# Side-chain swaps in an antibody against a head decoration protein

The target was a head decoration protein from an Acidimicrobiia bacterium, possibly a single domain of it.

Target sequence: MGQQIEISSVVTLDSIALFETDRSITGQDGIGYDAAPEDSTTPPADLAVRLFDAVPGLERVYVASNQVTAKRATDWDEDSLATAKSVISGLFVHYVAN

The binder was an antibody Fv, with heavy (HC) and light (LC) chains each numbered sequentially.

Starting sequences: VH: EVQLVQSGAEVKKPGASVKVSCKASGYDFKDYEIYWVRQAPGQGLEWIGEIMPSSGRTNFNEKFKSRATLTVDTSTSTAYLELSSLRSEDTAVYYCARDIFMSYWGQGTLVTVSS VL: DIQMTQSPSSLSASVGDRVTITCKASQNIIKLLAWFQQKPGKAPKGLIYSASNLYSGVPSRFSGSGSGTDFTLTISSLQPEDFATYYCQQGFIPPWTFGQGTKVEIK

Folding the sequences together gives this model.
């Protein structure tokens, strides 16, 4: 069973949220998704698929190192933040368990 | 290593179109967005748009949306920018870049539009 | 659109000097800011993403700081190869906009 990612901070401003994690998801590279990618074989692609599936109104996800930036069509609220945190925290548990 | 190699300089008349290519190597081309940015002589940088090679989805600066076309050919790992209805103010170096914070850049393609 | 304003527009410094360049966003961008280096006749090169994270291969004399609207790029001990123009860029909302640049000249 893979280790859960811990989210060390969340900063929100209107429709944009920045999640910082306790470990790198992409190494040094940064990658953006404006829709769920068709291929989810890499950790950032898998994360994007899960976030677009779970978070209503998600428009963009950017992943760089230990940072996940997500833009919604509407402002982030407590429920949508909780959903996104759960998806991010569970990424490597699900990915590694395969 | 990641490399983005662009096509050569172009000279165009006003009203024409130009198509700039950007061939990627050193990574899985489908996995990362390609961004297009331009720089007019002596000026700063201006984002034109981006394309995700795996899906072909695009996002554009509204300023260019009616005149810019972004495409990819995944079989050759090549991205293309086409800009139509050229004007003199479109004279610039056009760059392709990878990643949302544009960590890797092509060498640039000078497009000169003159009457 | 978010305007990015850099200062100074140019500066001259000696090898070994500490150089500070600032970038101000017209609205809060959290820390979604990148810094680029561009040498004459060359493409820009990424230095820093998300305000303070160095890309691999970037010398540790480069550092970035700030959040909200005010950001700083620092070169702790200027080297001859650091002669270039530096740009900031916001990654908060499209259009992705850049600062006007800061030219660093070696005395």
């Amino acid at each position: 069973m893979g280790q859960q990612i811990e989210i060390s901070s969340v900063v929100t401003l209107d429709s944009i949220a920045l999640f910082e994690t306790d470990r790198s998801i992409t190494g040094q590279d940064g990658i953006g998704y404006d829709a769920a990618p068709e291929d989810s074989t890499t950790p950032p692609a898998d994360l994007a698929v899960r976030l677009f599936d779970a978070v209503p109104g998600l428009e963009r996800v950017y992943v760089a190192s230990n940072q996940v930036t997500a833009k919604r069509a509407t402002d982030w609220d407590e429920d949508s933040l909780a959903t996104a945190k759960s998806v991010i925290s569970g990424l490597f548990v699900h990915y590694v368990a395969n | 290593e990641v490399q983005l190699v662009q096509s050569g300089a172009e000279v165009k008349k006003p009203g024409a179109s130009v198509k700039v290519s950007c061939k990627a190597s050193g990574y899985d081309f489908k996995d990362y967005e390609i961004y297009w940015v331009r720089q007019a002589p002596g000026q700063g940088l201006e984002w034109i748009g981006e394309i995700m090679p795996s899906s072909g989805r695009t996002n554009f600066n509204e300023k260019f949306k009616s005149r810019a076309t972004l495409t990819v050919d995944t079989s050759t790992s090549t991205a293309y920018l086409e800009l139509s209805s050229l004007r003199s103010e479109d004279t610039a170096v056009y760059y392709c870049a990878r990643d949302i914070f544009m960590s890797y850049w092509g060498q640039g393609t000078l497009v000169t539009v003159s009457s | 659109d978010i305007q990015m304003t850099q200062s100074p527009s140019s500066l001259s410094a000696s090898v070994g000097d500490r150089v500070t360049i600032t970038c101000k966003a017209s609205q809060n961008i959290i820390k979604l800011l990148a810094w680029f280096q561009q040498k004459p006749g060359k493409a820009p090169k990424g230095l820093i993403y998300s305000a303070s994270n160095l890309y691999s291969g970037v010398p540790s004399r480069f550092s970035g700081s700030g959040s909200g609207t005010d950001f700083t790029l620092t070169i702790s001990s200027l080297q001859p190869e650091d002669f270039a123009t530096y740009y900031c860029q916001q990654g908060f909302i499209p259009p992705w906009t850049f600062g006007q640049g800061t030219k660093v000249e070696i005395k």

The site on the target combined strand residues, including V11, L13, I16, I31, G32, Y33, R60, Y62, Q67 and T69, with loop residues such as Q28, D29, G30 and D34. All structures and outcomes here were computed, not measured, with each effect resting on a prediction of interface quality. Each design was compared with the parent sequence, meaning the best one so far.

## HC D31N and M102L

Swapping HC D31N in CDR-H1 and M102L in CDR-H3 underperformed in silico. Neither the start nor this variant could be placed reliably on the target, so contacts offered no explanation.

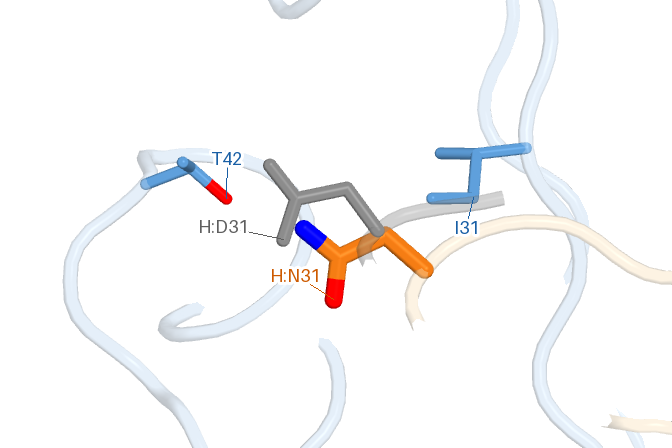
HC D31N near target I31 and T42, with the old side chain gray, the new one orange and target residues blue. Only one of the repeated predictions is pictured each time, with dashes for its possible hydrogen bonds; only those that persist from model to model count as bonds in the text.

## HC E33D and LC Y55Q

HC E33D in CDR-H1, with LC Y55Q in CDR-L2, was disfavored by the calculation. One swap shortened an acid and the other replaced a ring with an amide, but the binding mode remained uncertain and the cause unknown.

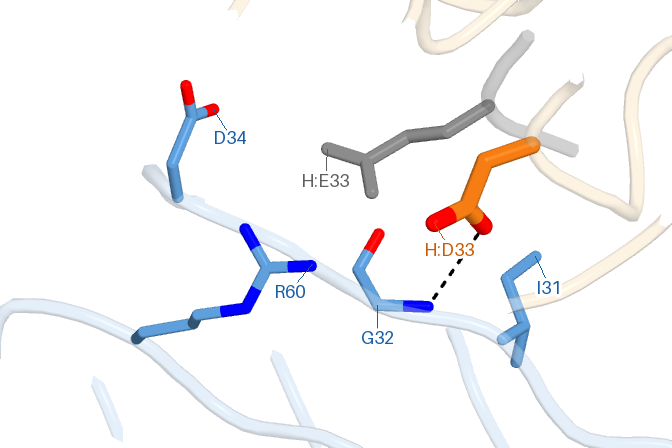
HC E33D with target I31, G32, D34 and R60.

## HC D31N and M52F

With HC D31N and the CDR-H2 swap M52F, predicted affinity rose, giving a new parent sequence. A credible complex emerged: HC F52 lay against target Y33, D34 and R60, while HC N31 only grazed I31 and G32. A rigid aromatic ring may suit that surface better than flexible methionine, although neither swap was tested alone.

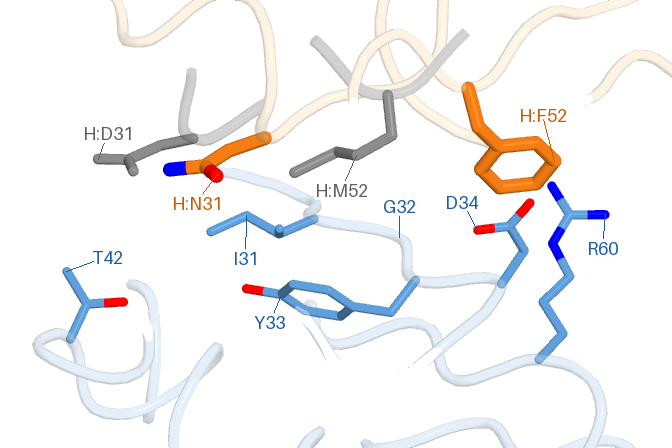
HC M52F and D31N among target I31, G32, Y33, D34 and R60.

## HC E33L and Y104H

The design carrying HC E33L and, in CDR-H3, Y104H scored below the parent sequence. HC E33 had formed a salt bridge with target R60, whereas HC Y104 had only brushed D29. The variant had no dependable placement, possibly because leucine cannot pair with arginine's charge.

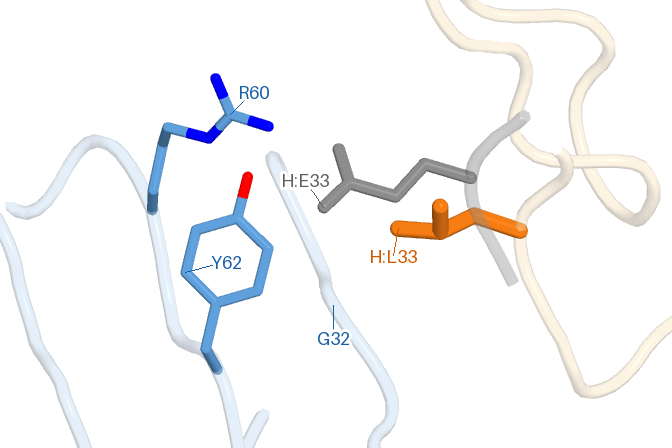
HC E33L beside target G32, R60 and Y62.

## HC D99Y and Y104R

Predicted binding was weaker with HC D99Y and Y104R, both in CDR-H3. HC D99 had rested against target G30 and hydrogen-bonded to its backbone, while HC Y104 made marginal contact with D29. The model no longer settled on a complex. Tyrosine might have crowded the close approach to G30, though either swap could have been responsible.

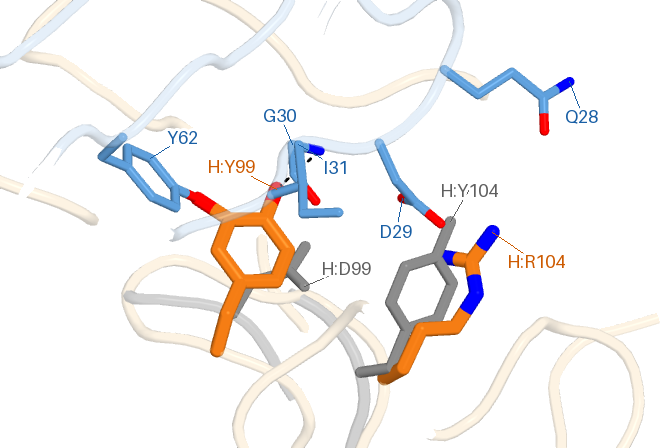
HC D99Y and Y104R near target D29, G30 and Y62.

## HC R57H

HC R57H in CDR-H2 scored level with the parent sequence and was not kept. Arginine's salt bridge to target D34 became a histidine hydrogen bond, and both side chains packed against that aspartate. A full positive charge appeared dispensable here.

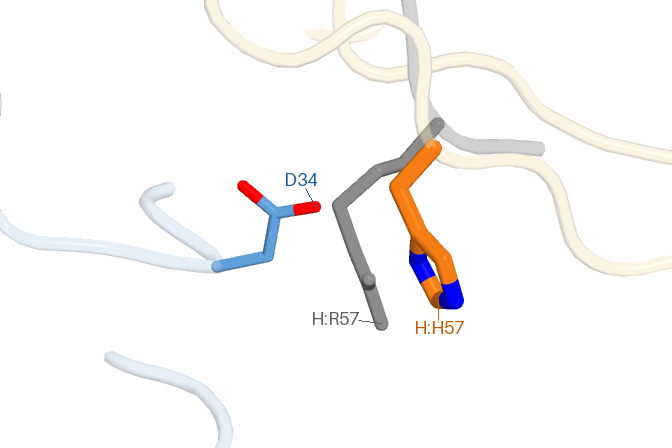
HC R57H next to target D34.

## HC R57H and I100L

Combining HC R57H with I100L in CDR-H3 outperformed the parent sequence in silico, and both were carried forward. HC H57 again hydrogen-bonded to target D34, and HC L100 leaned on Y62 as isoleucine had.

Elsewhere, HC E33 gained packing and a backbone hydrogen bond at target G32, and LC Y49 reached A64. At target G30, HC Y32 lost its packing and HC D99 its hydrogen bond. Since R57H alone had been neutral, leucine's different branching probably helped reseat the interface, perhaps in concert with the histidine.

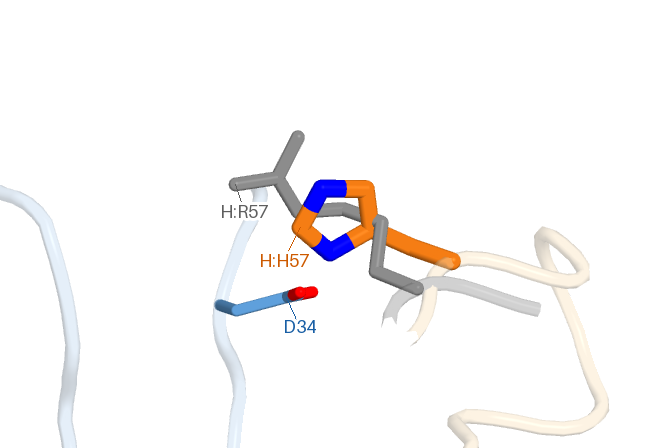
HC R57H alongside target D34.

## HC Y32H

The CDR-H1 swap HC Y32H was favored by the calculation and joined the parent sequence. Tyrosine had hydrogen-bonded to target D29 and packed against D29 and I31. Histidine kept the I31 contact but bonded to the G30 backbone instead, while LC Y49 lost contact with target S65. The shorter ring probably placed its polar group better for the main chain.

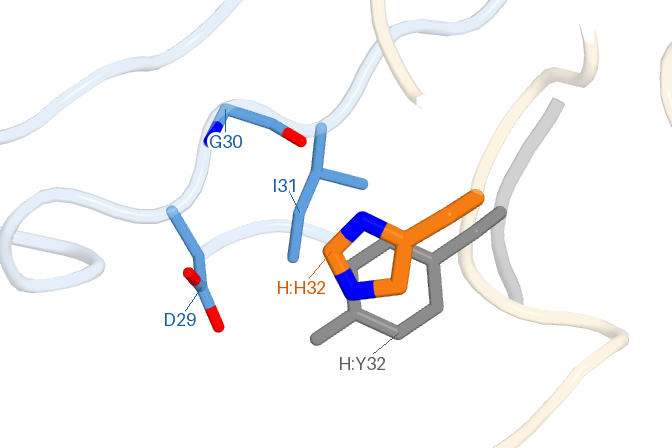
HC Y32H with target D29, G30 and I31.

## HC H57N and D99T, LC L32Y and F92V

Predicted affinity fell sharply when HC H57N and D99T were combined with LC L32Y and F92V. Previously, HC H57 had bonded to target D34, and HC D99 had touched G30 and Y62. LC L32 in CDR-L1 had met target T69, and LC F92 in CDR-L3 had covered L13 and I16. No reliable complex remained. Valine would cover less of that hydrophobic patch, but the loss could not be assigned to one swap.

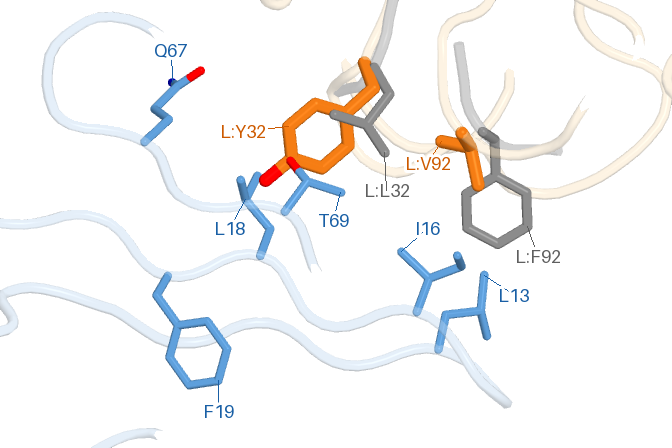
LC L32Y and F92V, laid onto the earlier design's pose, near target L13, I16 and T69.

## LC G91V and W96Y

The CDR-L3 pair LC G91V and W96Y scored below the parent sequence. LC position 91 made no lasting target contact with either residue. Tryptophan's packing against target R60 gave way to a tyrosine hydrogen bond, and HC F52 gained contact with R60. These contacts did not clearly explain the decline.

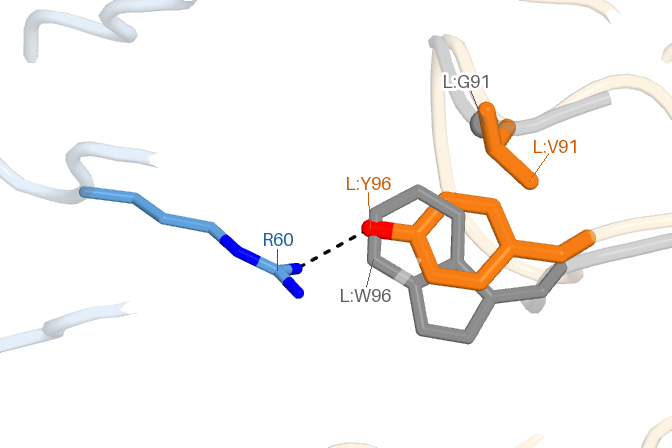
LC W96Y and G91V near target R60.

## HC E33L and L100V

HC E33L with L100V was strongly disfavored by the calculation. In this parent sequence, HC E33 only skimmed target G32 and Y62, while HC L100 packed against Y62. The variant could not be positioned with confidence. Valine may have been too short to fit Y62 well, and removing the glutamate may also have mattered.

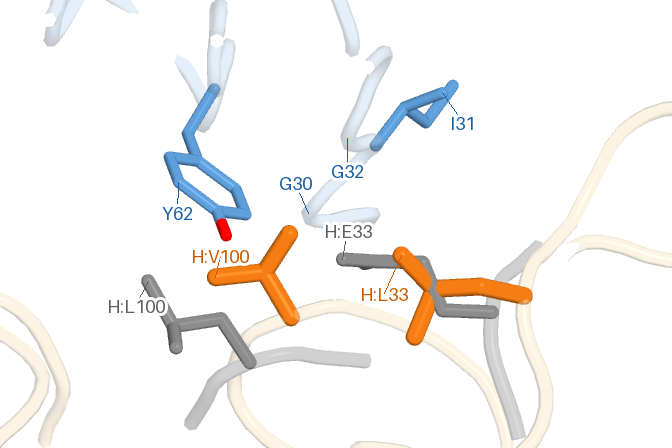
HC L100V and E33L with target G30, I31, G32 and Y62.

## HC S55T, G56L and Y104R, LC P94Q

Predicted binding was stronger with HC S55T, G56L and Y104R plus LC P94Q, and all four entered the parent sequence. In CDR-H2, HC S55 had made no consistent contact, but threonine packed against target D34 and hydrogen-bonded to it. HC R104 formed a salt bridge with target D29, where tyrosine had only brushed Q28 and D29.

HC position 56 still lacked a stable contact, LC Q94 in CDR-L3 newly grazed target R60, and HC F52 gained packing on R60. Engaging the aspartates plausibly helped, but no swap was isolated, and Y104R had fared poorly alongside HC D99Y.

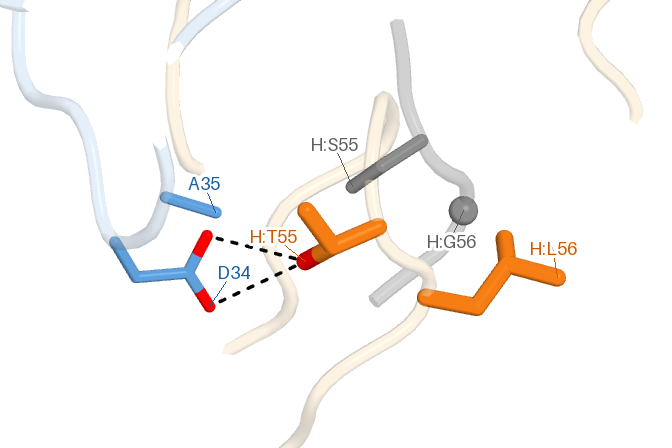
HC S55T and G56L beside target D34 and A35.

## HC F101T and LC N28L

HC F101T in CDR-H3, with LC N28L in CDR-L1, scored far below the parent sequence. Phenylalanine had packed against target Y62, and threonine stayed in contact while adding side-chain and backbone hydrogen bonds. LC N28 had rested on target L13, which leucine hardly reached. The new bonds apparently could not offset losing the aromatic ring, the L13 packing, or both.

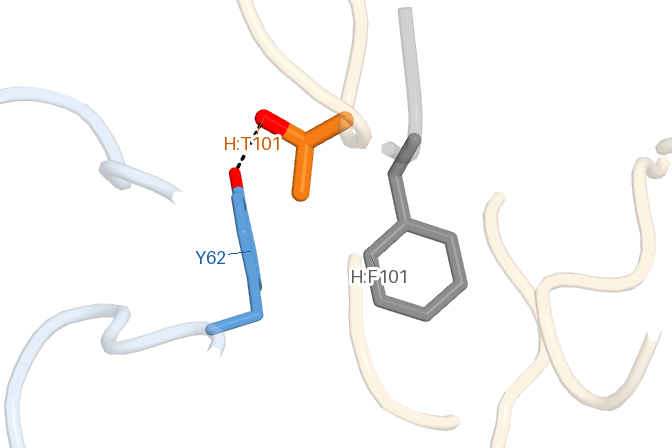
HC F101T against target Y62.

## HC H32L and F101I

Predicted affinity fell steeply with HC H32L and F101I, and the placement became unreliable. HC H32 had packed on target I31 and bonded to the G30 backbone, a bond that leucine's side chain cannot make. Isoleucine remained hydrophobic but lacked the flat face that HC F101 had offered target Y62. Either loss could have contributed.

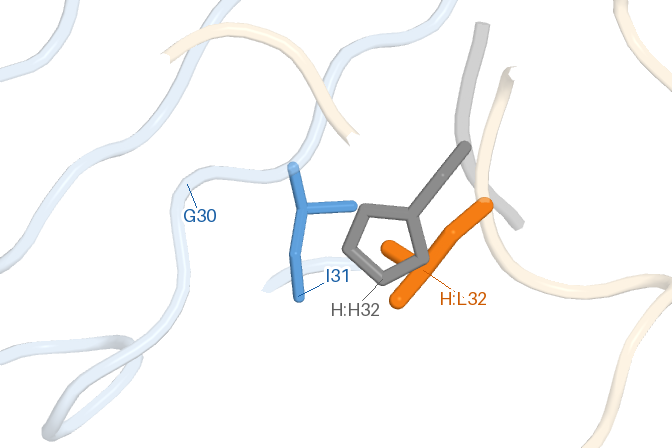
HC H32L near target G30 and I31.

## LC G91V and W96Y on the updated parent sequence

This time LC G91V and W96Y outperformed the parent sequence in silico and were kept. LC position 91 still had no persistent target contact, and LC Y96 again hydrogen-bonded to target R60. LC Y49 gained packing on target Q28, while HC E33 lost a salt bridge to R60.

Tryptophan had only grazed R60 in this background, so replacing it may have cost less than before. The same pair thus had opposite predicted effects in different parent sequences.

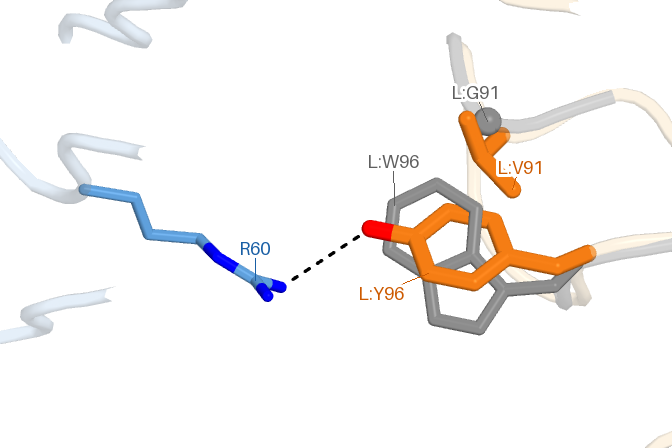
LC W96Y and G91V with target R60.

## The resulting antibody

That design was the best overall, scoring far above the start with a confidently predicted interface. It carried HC D31N, Y32H, M52F, S55T, G56L, R57H, I100L and Y104R, together with LC G91V, P94Q and W96Y.

Final sequences: VH: EVQLVQSGAEVKKPGASVKVSCKASGYDFKNHEIYWVRQAPGQGLEWIGEIFPSTLHTNFNEKFKSRATLTVDTSTSTAYLELSSLRSEDTAVYYCARDLFMSRWGQGTLVTVSS VL: DIQMTQSPSSLSASVGDRVTITCKASQNIIKLLAWFQQKPGKAPKGLIYSASNLYSGVPSRFSGSGSGTDFTLTISSLQPEDFATYYCQQVFIQPYTFGQGTKVEIK

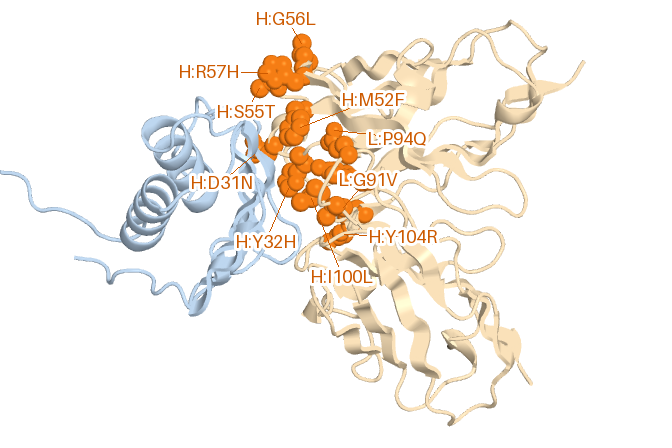
The whole final complex, with the target pale blue, the binder pale orange and side chains that differ from the start as orange spheres.

## What this target wants from a binder

The predictions favored polar partners for the target's charged residues. D29 was met by basic HC R98 and R104 and by HC S103, and D34 by hydrogen bonds from HC T55 and H57. Target R60 paired with acidic HC E50 and the hydroxyls of HC Y35 and LC Y96. The best-isolated gain was histidine at HC 32, bonding to the target's G30 backbone.

For packing, they favored an aromatic ring at HC 52 against target Y33, D34 and R60, and HC L100 and F101, beside D99, against Y62. Hydrophobic LC I30 and F92, with LC N28, covered the target's V11, L13 and I16 patch, while LC Y49 and CDR-L2 held Q28.

The calculations disfavored designs that shrank HC L100, HC F101 or LC F92, put leucine at HC 32, or replaced HC E33 or D99. Those warnings all came from combined swaps and remain tentative for any single position. Extra hydrogen bonds did not guarantee stronger predicted binding, especially where packing was given up.